The target is a bacterial DUF2442 domain-containing protein.

Target sequence: MVVSIEKADYKGEYVINLRFSDGLERNIDFRSFLQSAKNPMTKKYLDKELFKTFTIDYGDLIWNDYEMCFPVWDLHEGRI

Starting antibody Fv, with heavy and light chains each numbered sequentially: VH: QITLKESGPTLVKPTQTLTLTCTVSGFILRKYFIHWIRQPPGKALEWLGVIRGRDRTEYNAAFMSRLTITKDNSKNQVVLTMNNMDPVDTATYYCARAAPREYNFDYWGQGTLVTVSS VL: DIQMTQSPSSLSASVGDRVTITCKASQDIEVAVAWYQQKPGKAPKLLIYDADTLHTGVPDRFSGSGYGTDFTFTISSLQPEDIATYFCQQTQELPATFGQGTKLEIK

Co-folded model of the target and the binder:
């Protein structure tokens, strides 16, 4: 079964609420991922104004034209 | 299974426009950045430019007046156009995929040598 | 632009030797460096990224280290198949910039 993201709502700090095509809703907290990242291209998203620029494209959660994105199934299962 | 392949002419004359096509497979082109990088014979690699997931481009300032990068996600193709070629532009031209969230290049095409001479 | 200064430009070594190549970045790039192997007539092959992380399938005789501006690439025991040119690249920003390369030969 293919799952996509229908809606993403910023909930403050580094938390985004995601609604998936199968009806699941999940809050994903990106703080630990961002804080543990080694690469500056990822760490820059610790800037909350930049973090908040996410969009939905073809059912994917993306930043900056796919510079940062995550497999939808990993988000669905809460693994980042 | 991830592949990139450069195609186009191998010989161009000075002042002509070079057009190279990078054909990709094994990944969704929309989700990745495709870069063009060249290597003059015996010299260091030179980054030319990139096209992003939503077709935004960035070019090396040294070349930006002569470069255009475009893509067609439905054809899995990225096209480099470089105007006003000169013999110093003789090089092997590569397209490469950037690793997710990084600017290192995990997959490269085989490269195509372009010779610019009369 | 961030400049990468690589040394030496060439190196001769015997099979089994430890080989060390260095790159210096013109500004602090933390761990944002990659190392490539390029054999004649072939595209570069990614060996190491984020200064010290081995790319999948790369033999563990290859290693990297460094932080900030000074980076080292090491082959712990040189093998005949390691004859190539090696390049560093800063991965922090565009334009991507590369070291001039180190041509490695067998004595």
């Amino acid at each position: 079964m293919v799952v996509s993201i229908e809606k993403a709502d910023y909930k403050g700090e580094y938390v985004i609420n995601l609604r998936f095509s199968d009806g699941l809703e999940r809050n994903i907290d990106f703080r630990s991922f961002l804080q543990s990242a080694k690469n500056p291209m990822t760490k820059k998203y610790l800037d909350k104004e930049l973090f908040k620029t996410f969009t939905i494209d073809y059912g994917d959660l993306i930043w900056n034209d796919y510079e940062m994105c995550f497999p939808v199934w990993d988000l669905h299962e809460g693994r980042i | 299974q991830i592949t990139l392949k450069e195609s186009g002419p191998t010989l161009v004359k000075p002042t002509q426009t070079l057009t190279l096509t990078c054909t990709v497979s094994g990944f969704i082109l929309r989700k990745y950045f495709i870069h063009w990088i060249r290597q003059p014979p015996g010299k260091a690699l030179e980054w030319l430019g990139v096209i992003r997931g939503r077709d935004r481009t960035e070019y090396n300032a040294a070349f930006m007046s002569r470069l255009t990068i475009t893509k067609d996600n439905s054809k899995n193709q990225v096209v480099l156009t470089m105007n006003n070629m000169d013999p110093v532009d003789t090089a092997t031209y590569y397209c490469a995929r950037a690793a997710p969230r990084e600017y290192n290049f995990d997959y490269w095409g085989q490269g195509t040598l372009v010779t610019v001479s009369s | 632009d961030i400049q990468m200064t690589q040394s030496p430009s060439s190196l001769s070594a015997s099979v089994g030797d430890r080989v060390t190549i260095t790159c210096k970045a013109s500004q602090d790039i933390e761990v944002a460096v990659a190392w490539y192997q390029q054999k004649p007539g072939k595209a570069p092959k990614l060996l190491i990224y984020d200064a010290d992380t081995l790319h999948t399938g790369v033999p563990d005789r290859f290693s990297g280290s460094g932080y900030g501006t000074d980076f080292t690439f090491t082959i712990s025991s040189l093998q005949p198949e390691d004859i190539a040119t090696y390049f560093c690249q800063q991965t922090q920003e565009l334009p991507a910039t590369f070291g001039q390369g180190t041509k490695l030969e067998i004595k």

All structures and binding outcomes described here are computed, not measured.

## Heavy R56N

Swap in heavy R56N and the antibody ends up a weaker predicted binder than the starting design, which remains the incumbent. Heavy Arg56, in CDR-H2, forms a salt bridge with target Asp65. Asparagine is shorter and uncharged, so it cannot supply that pairing, although the variant's model is too uncertain to show what it does instead.

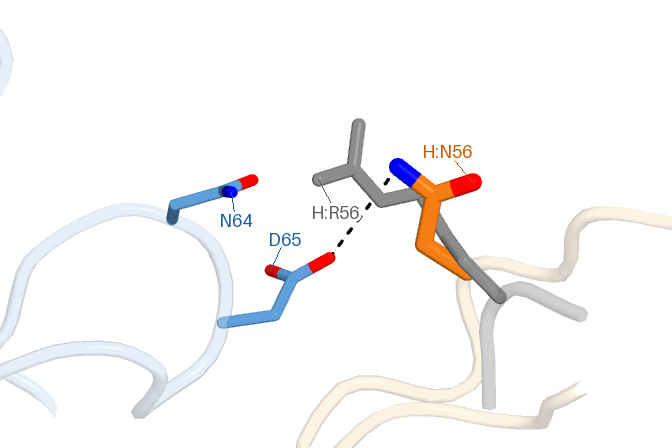
Heavy R56N beside target Asn64 and Asp65, with the old side chain in gray, the new one in orange and target residues in blue. Here and below, any dashes link polar atoms that lie close in one sampled model; the description keeps to bonds found in a majority of the models.

## Heavy K31T

In the heavy K31T variant, the predicted interaction is weakened. Heavy Lys31 of CDR-H1 pairs with target Asp60 and rests against target Tyr66. The variant cannot be placed reliably, but a short, neutral threonine presumably lacks both the charge and the reach for this role. Lysine stays.

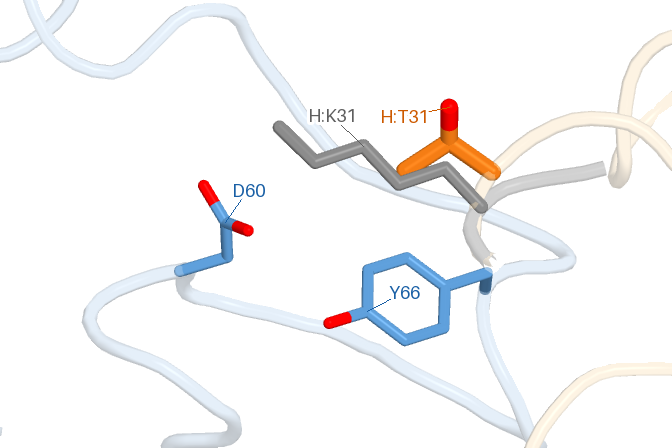
Heavy K31T, laid onto the incumbent's pose, with target Asp60 and Tyr66.

## Heavy Y103M

With heavy Y103M in place, the antibody is predicted to bind about as before, and the incumbent stands. Tyrosine and methionine at this CDR-H3 position both lie against target Met41, suggesting that this contact does not require a ring. The salt bridge from heavy Arg30 to target Asp57 drops out at no evident net cost.

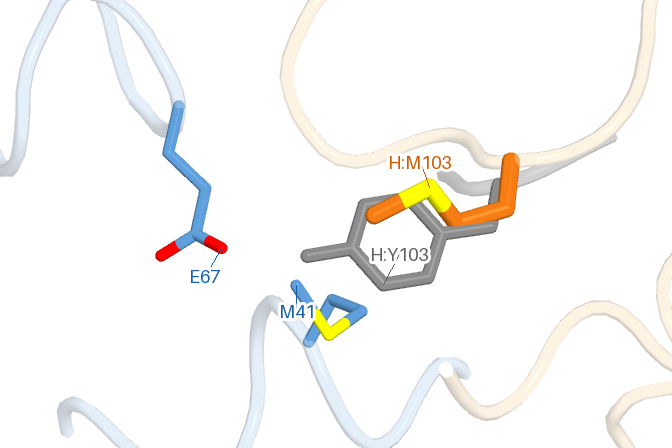
Heavy Y103M with target Met41 and Glu67.

## Light A32N+Q92W

The light A32N+Q92W variant's predicted engagement with the target intensifies greatly, and it becomes the incumbent. Previously, light Ala32 in CDR-L1 and light Gln92 in CDR-L3 both touch target Pro40. Now light Asn32 hydrogen-bonds to target Asn39 and the backbone of target Lys38, while light Trp92 lies against the proline, whose ring is a natural partner for a broad aromatic face.

CDR-H2 also gains hydrogen bonds to target Asn64 and Asp65, while light Asp52 gives up its salt bridge to target Lys38. Because the mutations arrive together, the gain belongs to the pair, and both are carried forward.

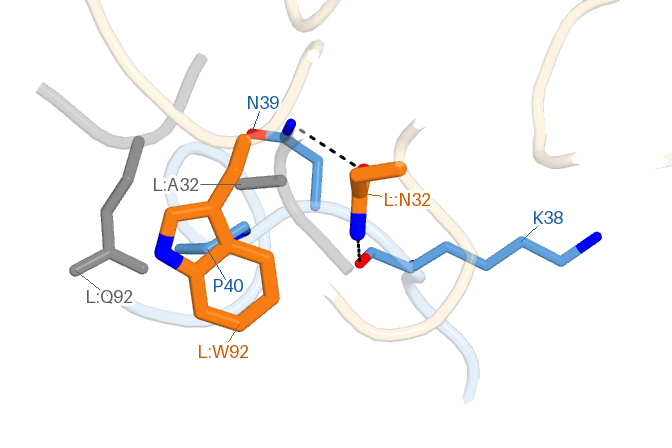
Light A32N+Q92W with target Lys38, Asn39 and Pro40.

## Heavy F33D+D55G

The computed binding outlook for heavy F33D+D55G is strongly negative, and neither mutation is kept. Heavy Phe33 in CDR-H1 contacts target Tyr66 and Glu67, whereas aspartate finds no lasting partner. In CDR-H2, glycine preserves the backbone hydrogen bond from heavy position 55 to target Asp65 and removes a nearby like charge.

Heavy Arg52 also loses its hydrogen bonding to target Asn64, and heavy Arg54 its salt bridge to target Asp65. Replacing a nonpolar ring with an acid beside an acidic loop is a plausible cause, but the effects of the two mutations cannot be separated.

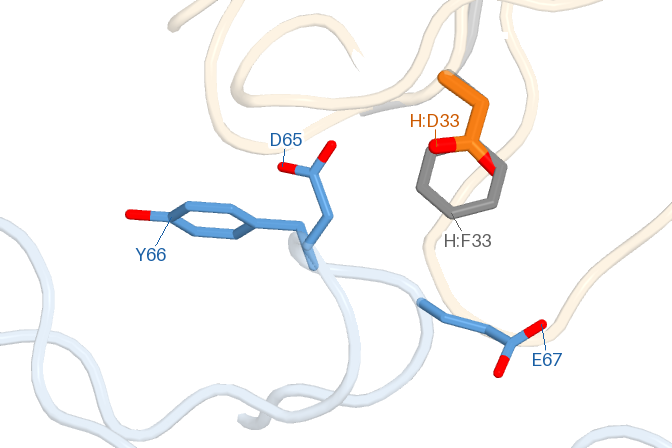
Heavy F33D with target Asp65, Tyr66 and Glu67.

## Light N32W

Light N32W is expected to leave the antibody binding far less tightly, so asparagine stays. In the incumbent, light Asn32 sits close enough to hydrogen-bond to target Asn39 and the Lys38 backbone. No dependable arrangement emerges for the variant. Tryptophan may simply be too bulky for a position so near the target's main chain.

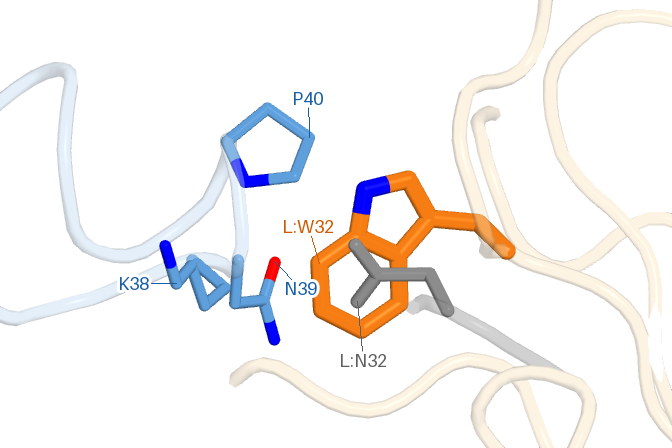
Light N32W with target Lys38, Asn39 and Pro40.

## Heavy R56S

Swap in heavy R56S and predicted binding ends up weaker. In the incumbent, heavy Arg56 hydrogen-bonds to target Asn64 and lies along target Asp65, which its backbone also engages. Serine keeps the backbone bond and adds its own to Asp65, but loses Asn64. Nearby, heavy Arg52 loses its bonds to target Asn64 and Glu67. The arginine, which is retained, may therefore support the wider polar network of CDR-H2.

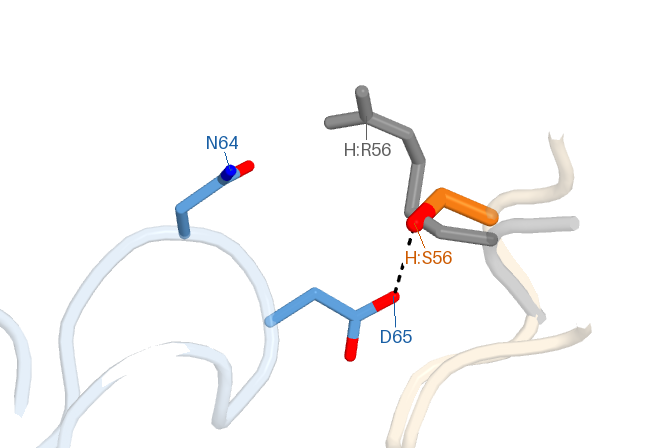
Heavy R56S with target Asn64 and Asp65.

## Heavy R30F

In the heavy R30F variant, the modelled interaction is greatly weakened. Heavy Arg30 in CDR-H1 forms salt bridges with target Asp57 and Asp60, leans on target Tyr58 and Tyr66, and hydrogen-bonds to the latter. Phenylalanine keeps only a nonpolar contact with Tyr66, and CDR-H2 loses some of its hold on target Asn64 and Asp65. A site mixing acids with aromatic rings appears well suited to arginine's flat, charged tip, and the incumbent stands.

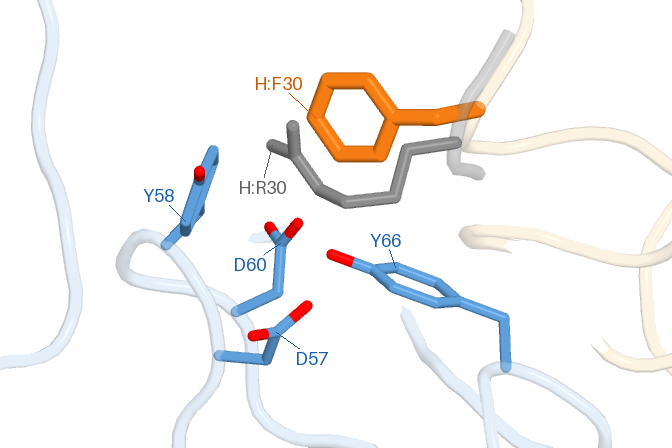
Heavy R30F with target Asp57, Tyr58, Asp60 and Tyr66.

## Light W92S

Once light W92S is introduced, the antibody is predicted to bind far more loosely. Serine only grazes target Pro40, against which light Trp92 rests, and hydrogen bonds from CDR-H2 to target Asn64 and Asp65 disappear as well. This single mutation suggests that the large ring matters in its own right, although it does not apportion the earlier paired gain. Tryptophan stays.

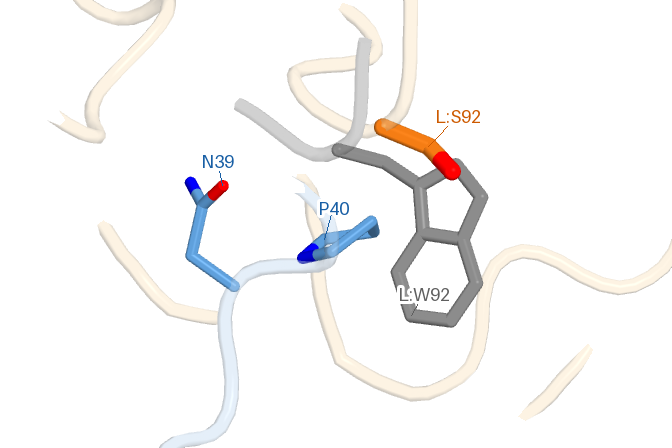
Light W92S with target Asn39 and Pro40.

## Heavy R101F

The heavy R101F variant's computed engagement intensifies, making it the new incumbent. Heavy Arg101 in CDR-H3 touches target Phe33, Thr42 and Met68 and hydrogen-bonds to the backbone of target Glu67 and Cys69, but has no salt bridge. Phenylalanine settles among target Phe33, Met68, Cys69 and Phe70, with a backbone hydrogen bond to target Thr42. This largely nonpolar pocket seems to prefer a ring to a charge.

Its neighbors adjust too. Heavy Glu102 and Tyr103 gain contacts with target Asn39, and the tyrosine bonds to the backbone of target Glu67, while heavy Pro100 leaves target Cys69.

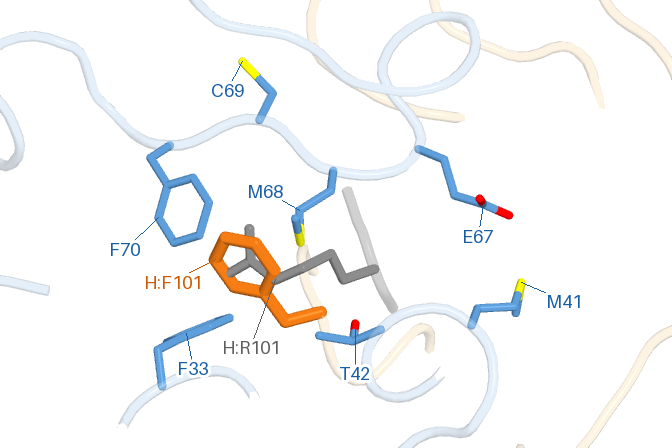
Heavy R101F with target Phe33, Thr42, Glu67, Met68, Cys69 and Phe70.

## Heavy G53V

For heavy G53V, the predicted binding outlook is strongly negative. Heavy Gly53 in CDR-H2 makes a main-chain hydrogen bond to the backbone of target Asp65. Valine touches target Tyr66 instead, and the antibody shifts: heavy Arg54 gains contacts with target Tyr58, Asp60 and Tyr66 as heavy Arg30 loses much of its network. The close backbone approach probably leaves no room for a branched side chain, and glycine is kept.

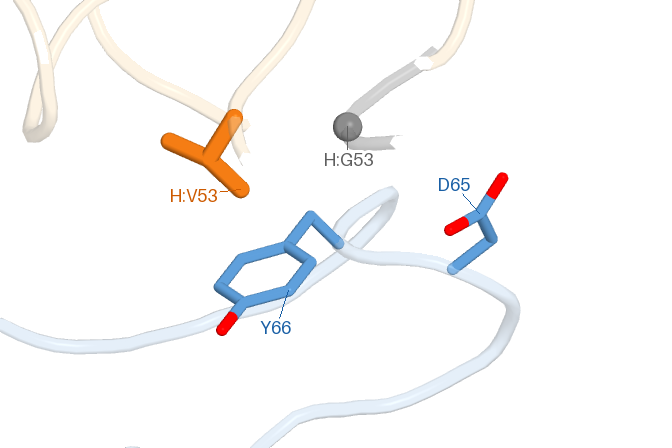
Heavy G53V with target Asp65 and Tyr66.

## Heavy F33L

Heavy F33L is expected to leave the antibody binding more tightly, and it joins the incumbent. Phenylalanine contacts target Tyr66 and Glu67, whereas leucine contacts only Glu67. Heavy Tyr103 now also rests on that glutamate, while heavy Arg52 loses a bond to the backbone of target Asn64. A smaller nonpolar side chain may let its neighbors settle better, but the contacts alone do not clearly explain the gain.

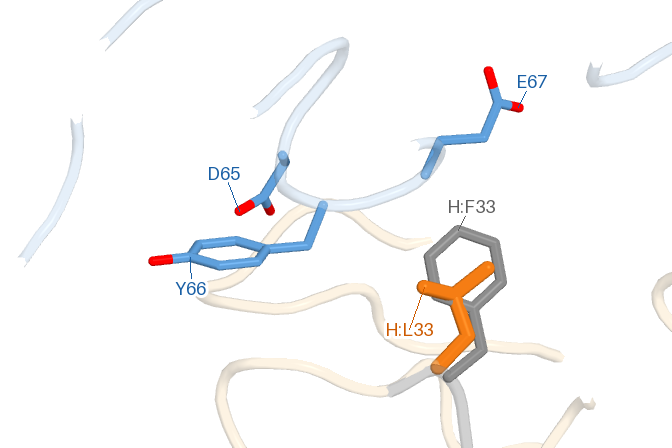
Heavy F33L with target Asp65, Tyr66 and Glu67.

## Heavy A98L+N104P

Swap in heavy A98L+N104P and the result is a weaker predicted binder, so the pair is set aside. Neither CDR-H3 position holds a persistent contact with the target, before or after. Yet heavy Leu33 parts from target Glu67, and heavy Arg52 loses contacts with target Asn64 and Asp65, even as heavy Arg56 gains a salt bridge to Asp65. The effect is presumably indirect, with added bulk, proline's restricted backbone or both reshaping the loop.

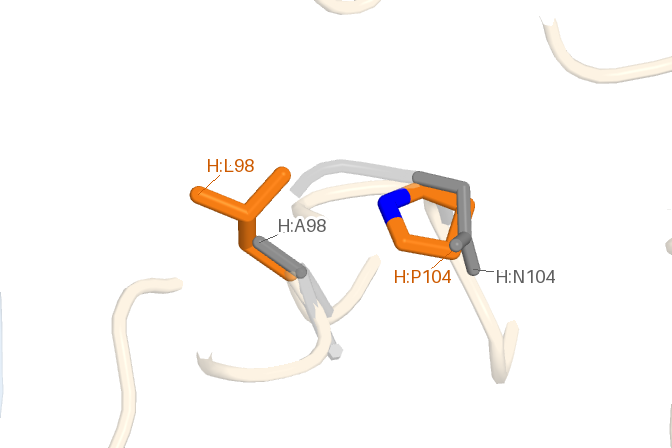
Heavy A98L+N104P, with no target residue close enough to be drawn.

## Light N32L

In the light N32L variant, the predicted interaction is preserved, and the incumbent keeps its asparagine. Leucine exchanges the hydrogen bonds to target Lys38 and Asn39 for packing against those residues and target Pro40, while light Val31 loses touch with Lys38. Packing apparently compensates for the polar bonds. Set beside the tryptophan variant, this suggests that size matters more here than polarity.

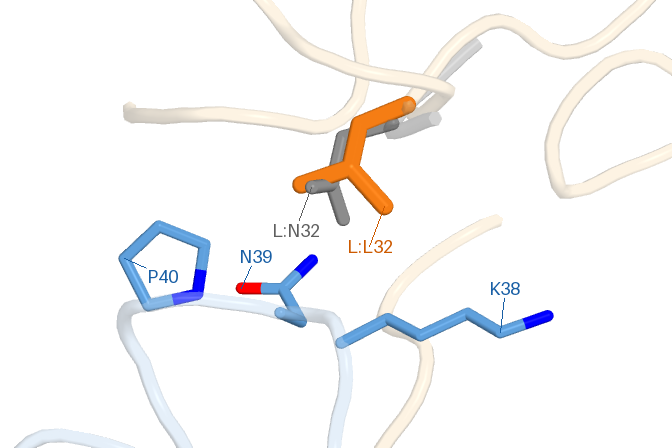
Light N32L with target Lys38, Asn39 and Pro40.

## Light D50E

With light D50E in place, the antibody is computed to bind much as before. Aspartate and glutamate at this CDR-L2 position both rest against target Lys38. The charge is unchanged and the extra methylene seems easily accommodated, but it brings no advantage and is not carried forward.

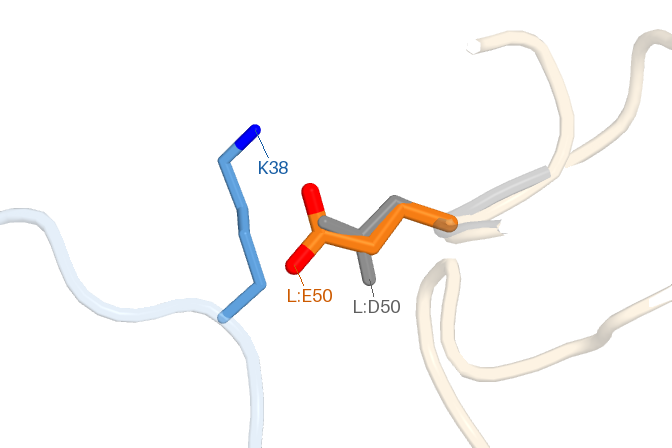
Light D50E with target Lys38.

## Heavy L33I

The heavy L33I variant's predicted engagement fades, and leucine stays. Where leucine sits against target Glu67, isoleucine only brushes that residue and target Tyr66. Heavy Arg52 loses its hydrogen bond to target Asn64, and heavy Arg54 its salt bridge to target Asp65. Since the two side chains are isomers, shape is the likely cause: branching next to the backbone seems to fit less well.

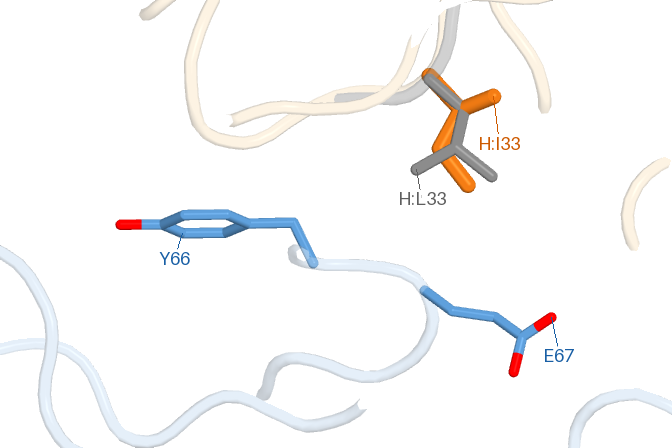
Heavy L33I with target Tyr66 and Glu67.

## Heavy R30K+Y103L

The modelled binding outlook for heavy R30K+Y103L is strongly negative, and the incumbent stands. Despite its positive charge, lysine sustains none of heavy Arg30's contacts with target Asp57, Tyr58, Asp60 and Tyr66. Leucine retains heavy Tyr103's contact with target Met41 but not those with target Asn39 and Glu67. The antibody repositions, and heavy Lys31 parts from target Asp60 and Tyr66. Earlier variants cast suspicion on the loss of arginine, but the tyrosine has gained partners since it was last replaced, so either mutation may contribute.

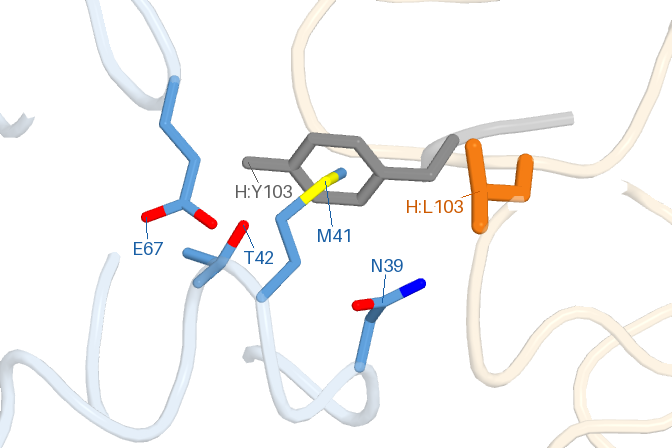
Heavy Y103L with target Asn39, Met41, Thr42 and Glu67.

## Heavy F101Y

Heavy F101Y is predicted to leave the antibody binding less tightly, so phenylalanine stays. Tyrosine keeps the contacts with target Phe33, Thr42, Met68, Cys69 and Phe70, and adds a hydrogen bond to the Cys69 backbone. Elsewhere, heavy Lys31, Arg52 and Tyr103 lose contacts with target Asp60, Asn64 and Glu67, respectively. Placing a hydroxyl in this nonpolar pocket may cost more than the new bond repays, consistent with arginine's poorer showing here.

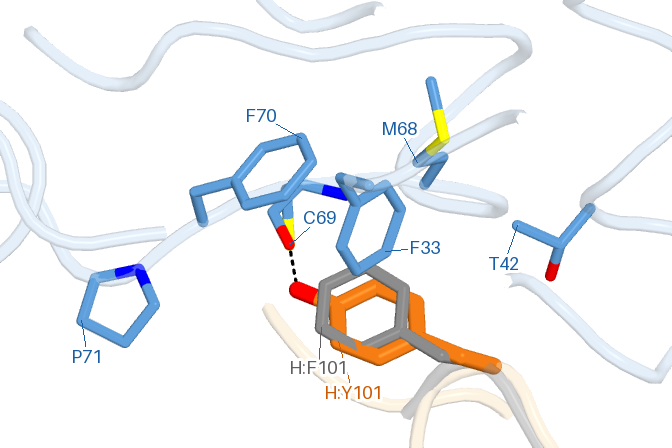
Heavy F101Y with target Phe33, Thr42, Met68, Cys69, Phe70 and Pro71.

## The resulting interface

The best design overall carries light A32N+Q92W and heavy F33L+R101F. It is predicted to bind far better than the starting design, and its interface is modelled with confidence.

Final sequence: VH: QITLKESGPTLVKPTQTLTLTCTVSGFILRKYLIHWIRQPPGKALEWLGVIRGRDRTEYNAAFMSRLTITKDNSKNQVVLTMNNMDPVDTATYYCARAAPFEYNFDYWGQGTLVTVSS VL: DIQMTQSPSSLSASVGDRVTITCKASQDIEVNVAWYQQKPGKAPKLLIYDADTLHTGVPDRFSGSGYGTDFTFTISSLQPEDIATYFCQQTWELPATFGQGTKLEIK

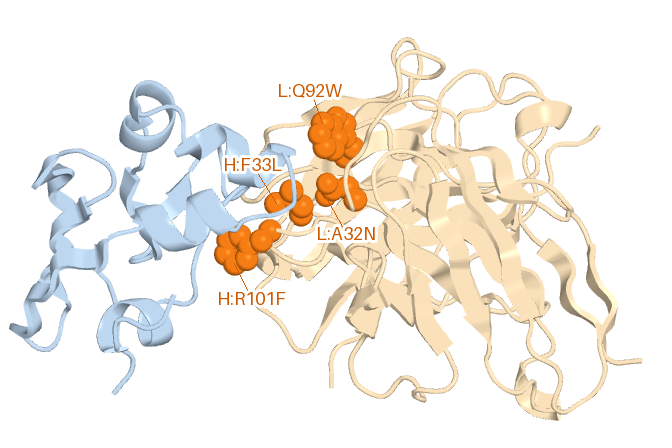
The whole final complex, with the target in pale blue, the antibody in pale orange and the side chains that differ from the start as orange spheres.

The predictions favor matching three neighboring surfaces. Against the acidic patch of target Asp57, Asp60, Asp65 and Glu67, they favor long, basic side chains: heavy Arg30, Lys31 and Arg56, alongside heavy Arg52 and Arg54, whose roles are inferred from contacts alone. Heavy Gly53 allows a close backbone approach, and leucine is the best residue tried at heavy position 33.

In the nonpolar pocket of target Phe33, Met68, Cys69 and Phe70, they favor phenylalanine at heavy position 101. Along the target loop from Lys38 to Met41, they favor a broad ring at light position 92 and a medium-sized residue, asparagine or leucine, at light position 32. Light position 50 accepts either acid, and heavy position 103 accepts methionine for tyrosine, at least in the starting design.

The predictions disfavor removing the basic side chains, putting a charge or hydroxyl in the pocket, shrinking light Trp92, and crowding heavy position 53 or light position 32. They also counsel caution with an acid or isoleucine at heavy position 33, and with changes at the base of CDR-H3, even where it makes no lasting contact with the target.